# Designing a nanobody against a Bacillaceae histidine kinase

The target is a histidine kinase from Bacillaceae, possibly a single domain of it.

Target sequence: MEIKSILMSSENHNGWKIEDLLEQVIVEVSHKINKIINDPSPQAQLVVRNNLAIIEHLGAAEALQRSSYVVLDAMKPNEGPAGKPRIGK

The binder is a 114-residue nanobody, numbered sequentially rather than by an antibody scheme.

Starting sequence: QVQLVESGGGLVQAEGSLRLSCLVSGDVSDFFIMGWYRQAPGKQREFVARIYIFDITNYADSVRGRFTISKDNSKKTLYLQMGSLQPEDTAVYYCRLAYSGSYWGQGTQVTVSS

Folding the sequences together gives this model.
Amino acid sequence: MEIKSILMSSENHNGWKIEDLLEQVIVEVSHKINKIINDPSPQAQLVVRNNLAIIEHLGAAEALQRSSYVVLDAMKPNEGPAGKPRIGK
Amino acid sequence: QVQLVESGGGLVQAEGSLRLSCLVSGDVSDFFIMGWYRQAPGKQREFVARIYIFDITNYADSVRGRFTISKDNSKKTLYLQMGSLQPEDTAVYYCRLAYSGSYWGQGTQVTVSS
């Protein structure tokens, strides 16, 4: 069985950069929180609390990945996504 | 559609303070991930601070304790309060919004003289 590769690598040039994937997940989790933020049930509020903690952890992971990227760029020139504006059009 | 406009940059002496603002305009329903980045001459753009839903924040180690990110959703404005500024903080500062992709402002120059 072949494992589906999600991340960008030398074997998967069209894959996600980790920092971009993390941000996409954070956006989607944030949408889930917004859908139930006003539900007063204890079950809904537990899910909100957990998802906020998930976002905090994912944000910390994003920060670590971007810190690593700065080191990697210093080791060789980067023409691509680190430090340059992405398509915001 | 979506535009970000930074303001508040300028020339300031070391140990001084500045407050940057970033106004978001356009059809944006969610402000889940916003942040400040900076690029000094000859360097790659680097992360400064990010703010997530419910004011969860993250800072680069180099600015932690000196800079504070905040937002006002009603004014669609992101802020960066910069204190104890040093010459190495000199850079163009960019505002970013992660909303259906990534949007960047044009930048505002901050110059810290010794």

The site on the target is mostly helical, spanning E23 to N34 and L52 to D73, with I37 in a loop. It mixes hydrophobic residues such as I26, V27, L52 and I55 with charged ones such as E23, E62 and R66.

All structures and binding changes here are computed, and none has been confirmed by measurement. Each design is built on and compared with the reference, the best sequence so far. Mutations always refer to the binder.

## 1. F31I

F31, in CDR1, has no steady contact with the target. Our model estimates that F31I diminishes binding. No reliable binding pose emerges, and the contacts do not explain why. The starting sequence remains the reference.

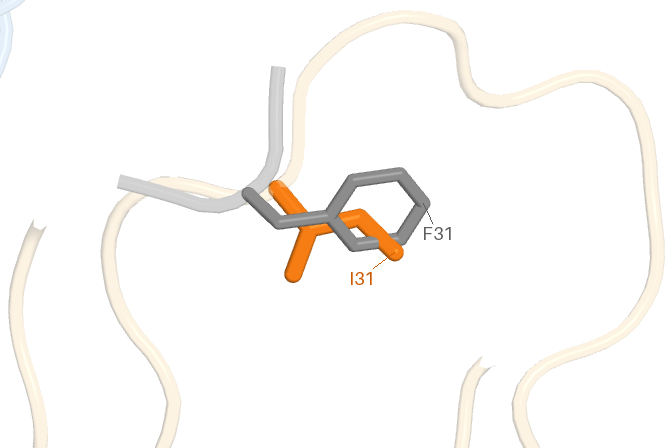
F31I, with the old side chain gray and the new one orange; target residues, blue in these close-ups, are too distant to appear. Here and below, any dashes link polar atoms that lie close in one sampled model; some don't hold up in repeat predictions, and the text doesn't count them.

## 2. F32W/I56T/R96G

F32 in CDR1 rests against the target's V27, S30, H31 and N34. I56 in CDR2 contacts target L52, I55 and E56, while R96 in CDR3 forms a salt bridge with target E23. This variant is predicted to bind less tightly than the reference. Its placement is uncertain, and any of the mutations could be responsible. None is kept.

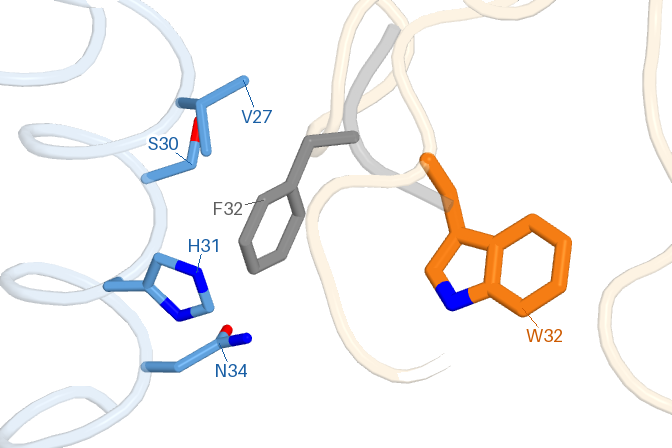
F32W, laid onto the earlier design's pose, with target V27, S30, H31 and N34.

## 3. F32S/N58T

F32 gives up its ring for a small hydroxyl side chain. N58, in CDR2, hydrogen-bonds to the backbone of target G59. The modelled interface after F32S/N58T is plausibly less stable, and no dependable pose is found. Serine may cover too little of the helix, though its effect is not isolated. The pair is dropped.

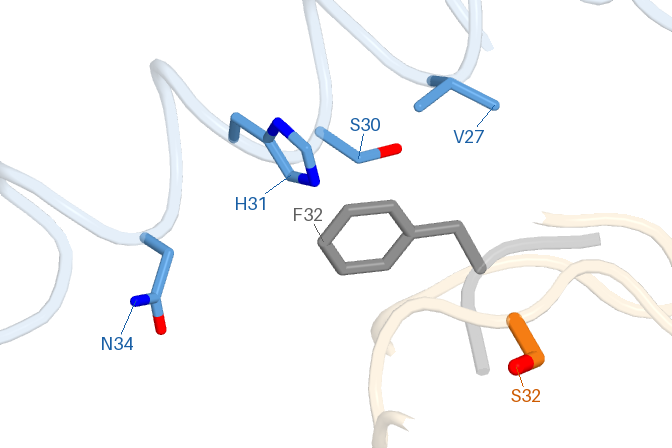
F32S beside target V27, S30, H31 and N34.

## 4. F32S/F54M/N58T

The same pair is joined by a mutation at F54, a CDR2 residue touching the target's I33, I37 and L52. The computed binding outlook is negative. The pose is again unresolved, so flexible methionine does not appear to rescue the pair. The reference stands.

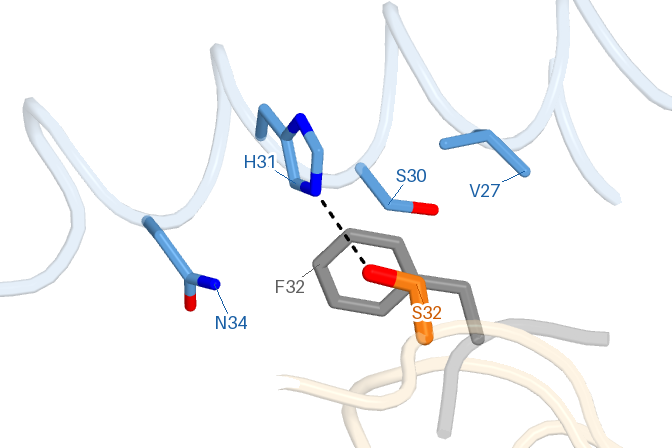
F32S from the triple mutant, with target V27, S30, H31 and N34.

## 5. I53W

I53, in CDR2, lies against the target's S30 and I33. Given I53W, the binder is expected to bind worse. The model cannot place it with confidence, perhaps because the indole is too bulky for this spot. Isoleucine stays.

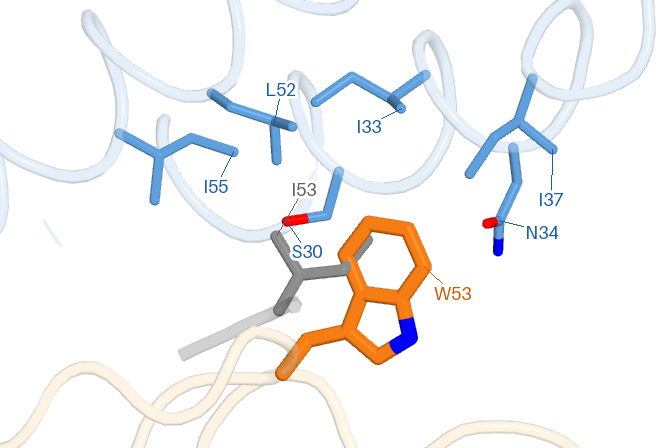
I53W among target S30, I33, N34, I37, L52 and I55.

## 6. R96N

R96 pairs with target E23 but also sits near the like charge of target R66. Were the binder to take on R96N, we would expect little change in binding. N96 makes no lasting contact, while framework Y37 gains a hydrogen bond and packing with target R66, and framework F47 meets target A63. These gains and reduced repulsion may offset the lost salt bridge. The mutation is not adopted.

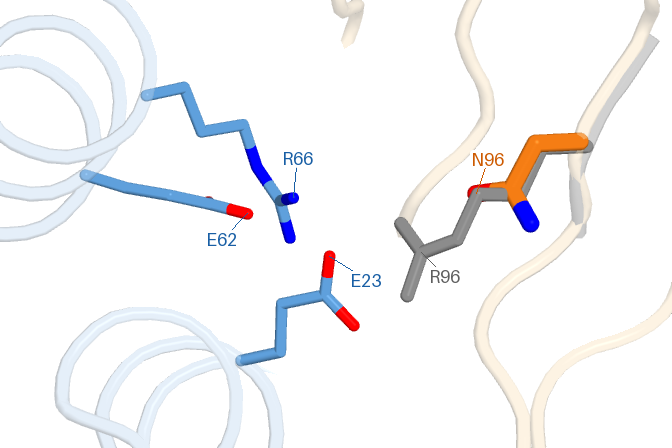
R96N with target E23, E62 and R66.

## 7. F32Q/Y103Q

F32 covers the target helix from V27 to N34, whereas Y103 in CDR3 has no steady contact. Our model estimates that F32Q/Y103Q leaves binding about the same. Neither glutamine engages the target, and the contacts do not explain why losing the ring is tolerated. The reference is unchanged.

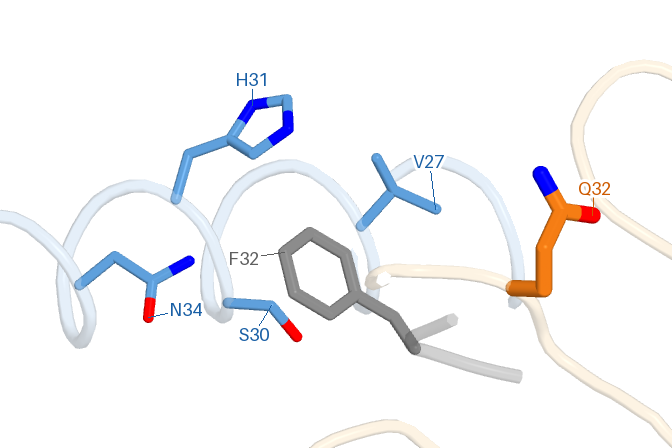
F32Q beside target V27, S30, H31 and N34.

## 8. I53T/I56L

I53 touches target S30 and I33, and I56 touches target L52, I55 and E56. This variant is predicted to bind less tightly than the reference. No convincing pose results. Threonine's polarity or leucine's different branching could disturb the hydrophobic fit, and both are discarded.

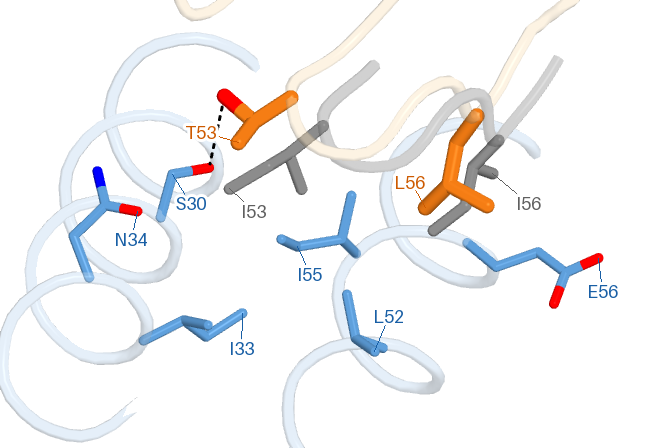
I53T and I56L with target S30, I33, N34, L52, I55 and E56.

## 9. F32L/R50N/R96N

F32 lies on the target helix around S30. R50 in CDR2 and R96 form salt bridges with target E62 and E23, respectively. The modelled interface after these mutations is plausibly less stable, with no trustworthy pose. Losing both bridges along with the ring may remove too much at once. The reference holds.

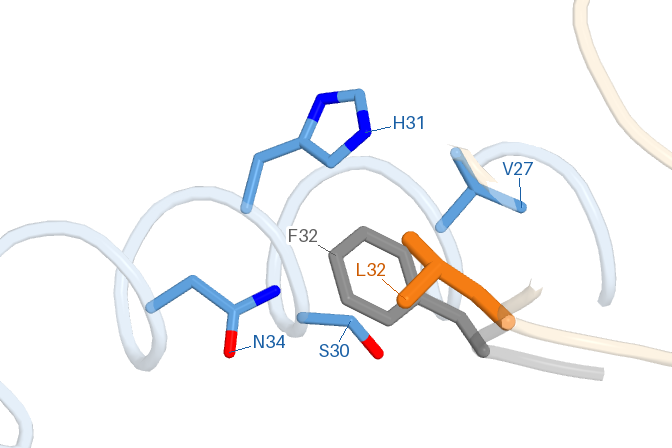
F32L beside target V27, S30, H31 and N34.

## 10. Y99N

Y99, in CDR3, makes no steady target contact. The computed binding outlook for Y99N is positive. N99 only grazes target V27, but binder F47 now meets target A63 and R66, and binder N58 reaches target A63. The benefit may be indirect, with the smaller residue letting the nanobody settle differently. This design becomes the reference.

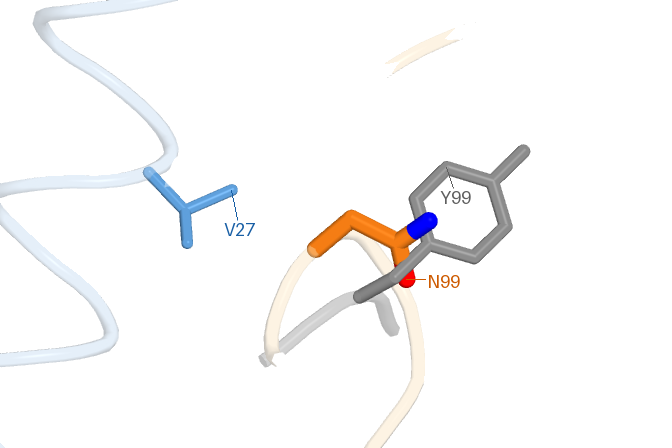
Y99N near target V27.

## 11. A98L/S100Y

In CDR3, A98 brushes target E23 and V27, and S100 has no steady contact. Given A98L/S100Y, the binder is expected to bind about as before. L98 packs against E23 and V27, and Y100 packs against and hydrogen-bonds to target H31. However, binder F32 loses target N34, which may offset these additions. Neither mutation is carried forward.

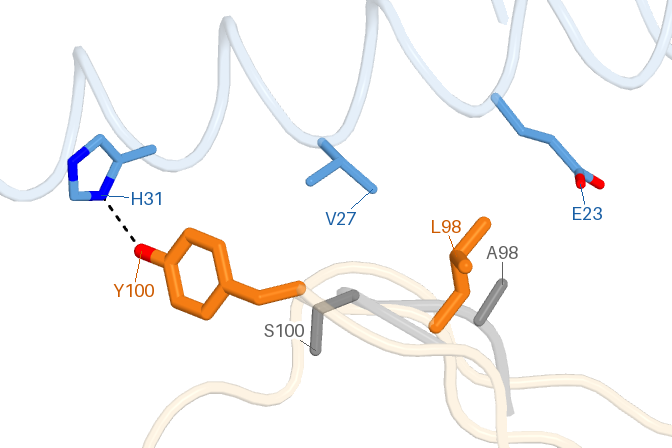
A98L and S100Y with target E23, V27 and H31.

## 12. F54L/I56V

In the current reference, F54 touches target I37 and L52, and I56 touches target I55 and E56. Were both shortened in this way, the predicted result would be improved binding. L54 keeps L52, V56 contacts L52 and E56, and binder R50 gains a hydrogen bond to the target's G59 backbone.

Some contacts disappear, including the hydrogen bond from binder Y52 to target E62. Smaller hydrophobic residues may nonetheless seat CDR2 better, although neither can be credited alone. This is the new reference.

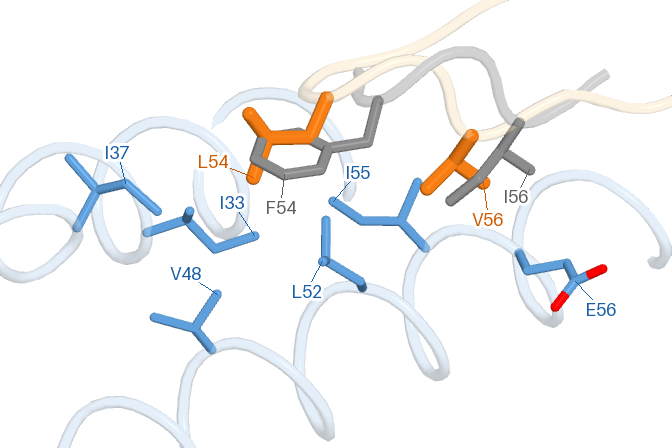
F54L and I56V with target I33, I37, V48, L52, I55 and E56.

## 13. L54A

L54 rests on target L52. Our model estimates that L54A diminishes binding. Alanine still touches L52, but its methyl group probably buries too little hydrophobic surface. Leucine is retained.

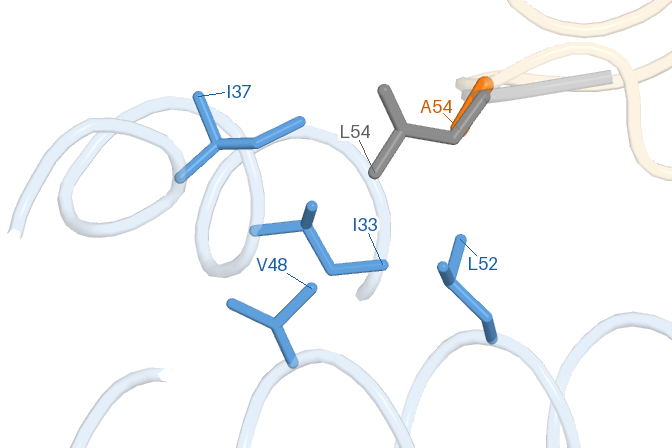
L54A with target I33, I37, V48 and L52.

## 14. F31I/A98L

F31 has no steady contact, and A98 only skims target E23 and V27. This variant is predicted to bind far less tightly than the reference. I31 stays out of contact, while L98 presses against E23 and V27.

Despite some new CDR2 contacts, binder F32 loses target V27, binder I33 loses target E23, and R50 loses its hydrogen bond to target G59. Leucine may be displacing CDR1, though F31I could contribute. The pair is rejected.

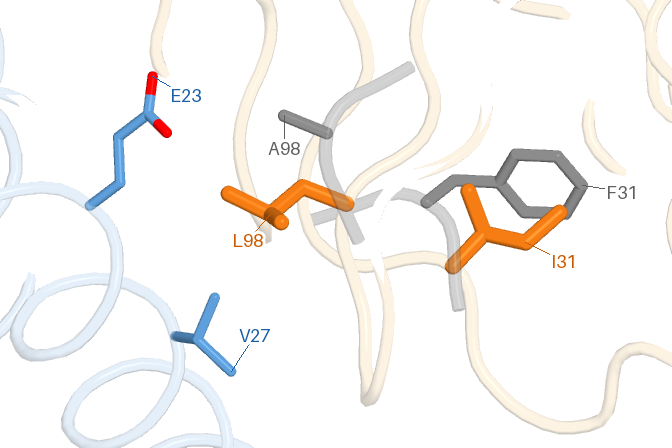
F31I and A98L with target E23 and V27.

## 15. R50N/N58T/S100Y

R50 bonds to the target's E62 and G59 but lies near the positive R66. N58 rests on target G59, and S100 has no steady contact. The modelled interface after these mutations is plausibly more stable. N50 only brushes target E23 and E62, T58 stays on G59, and Y100 makes no lasting contact.

Binder V56 loses target L52, but Y52 regains its hydrogen bond to target E62, and framework Y37 and F47 engage target R66. Removing a nearby positive charge may let R66 approach the framework, although no mutation is isolated. All three enter the reference.

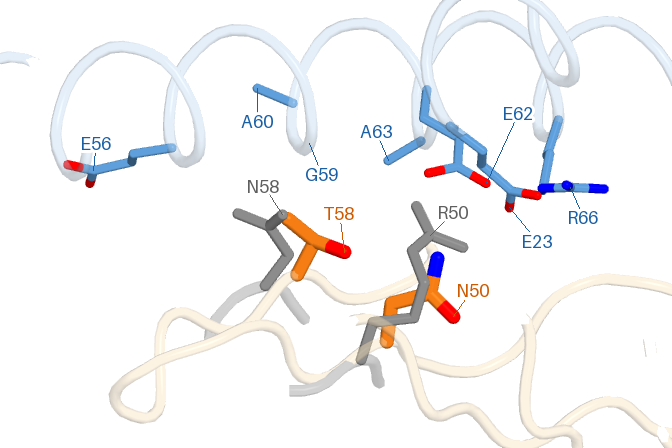
R50N and N58T with target E23, E56, G59, A60, E62, A63 and R66.

## 16. F32T

F32 still spans target V27, S30, H31 and N34. The computed binding outlook for F32T is negative. Threonine reaches only V27, suggesting that the ring's broad coverage helps in this reference, even though glutamine was tolerated in design 7. F32 stays.

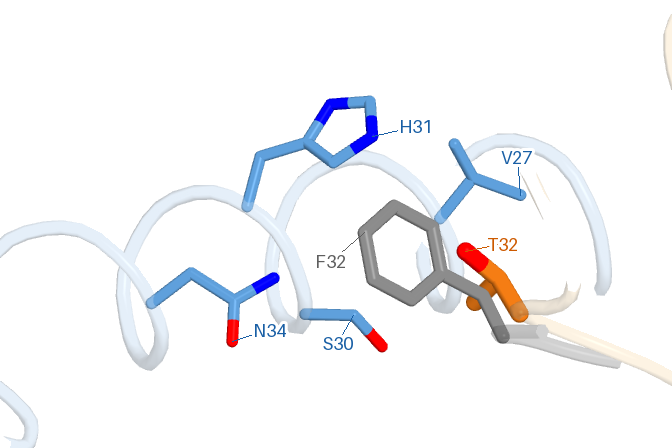
F32T beside target V27, S30, H31 and N34.

## 17. F31I

F31 still has no steady target contact. Given F31I, this reference is expected to bind about the same. Isoleucine makes no contact either, and the mutation is not kept. The contrast with design 1 suggests that a mutation's effect depends on the surrounding sequence.

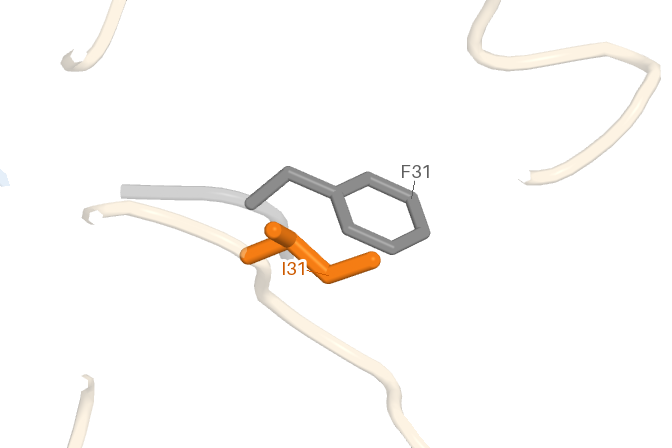
F31I, with no target residue near enough to be drawn.

## 18. I33V/A98L

Binder I33, in CDR1, contacts target E23, I26 and V27, while A98 lightly touches E23 and V27. Were the binder to take on I33V/A98L, we would expect weaker binding. V33 merely grazes I26, L98 contacts E23 and V27, and binder F32 loses target N34. Leucine apparently fails to replace the packing that CDR1 gives up. The reference is retained.

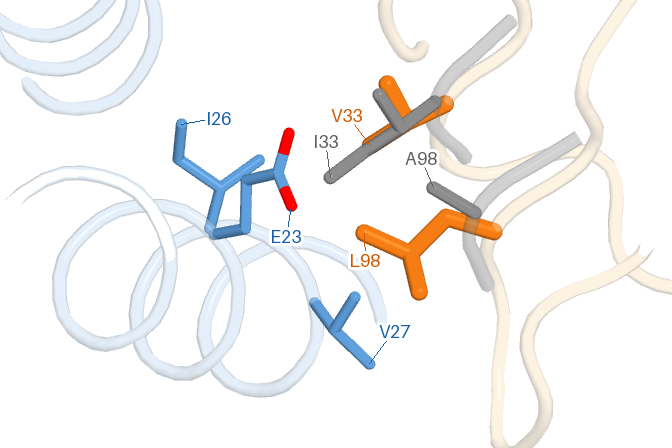
I33V and A98L with target E23, I26 and V27.

## What this target wants from a binder

The best sequence is design 15, carrying R50N/F54L/I56V/N58T/Y99N/S100Y. It is predicted to bind far better than the start, with moderate confidence in the modelled interface.

Final sequence: QVQLVESGGGLVQAEGSLRLSCLVSGDVSDFFIMGWYRQAPGKQREFVANIYILDVTTYADSVRGRFTISKDNSKKTLYLQMGSLQPEDTAVYYCRLANYGSYWGQGTQVTVSS

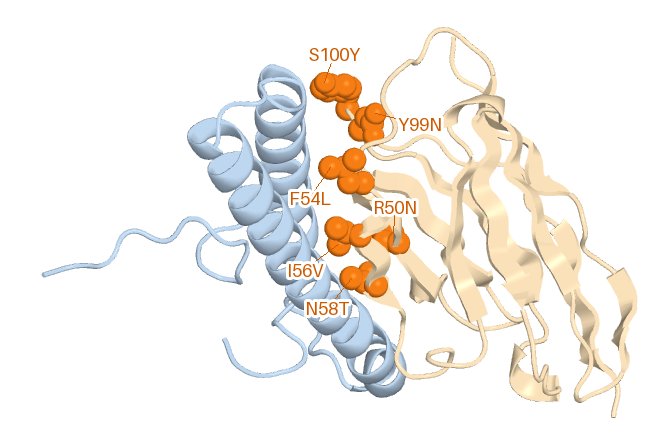
The final complex, with the target pale blue, the binder pale orange and the mutated side chains as orange spheres.

The predictions favor broad hydrophobic coverage of the target's E23 to N34 stretch by binder F32, I33 and I53. Binder Y52 lies across target I26, I55 and G59, and its hydroxyl bonds to E62. Near target L52 and E56, modest aliphatic residues are favored, with leucine at binder position 54 and valine at 56.

Around target R66, the preferred model pairs framework Y37 and F47 with a neutral residue at binder position 50. Binder T58 rests on target G59, and Q44 on target D73. R96 keeps its salt bridge to target E23, though it appeared replaceable in the starting sequence. Asparagine is favored over tyrosine at binder position 99.

The predictions argue against tryptophan at binder position 53, alanine at 54 and threonine at 32. Leucine at 98 also merits caution: although never tested alone, it always adds contacts while CDR1 loses others, and no design carrying it is predicted to bind better than its reference.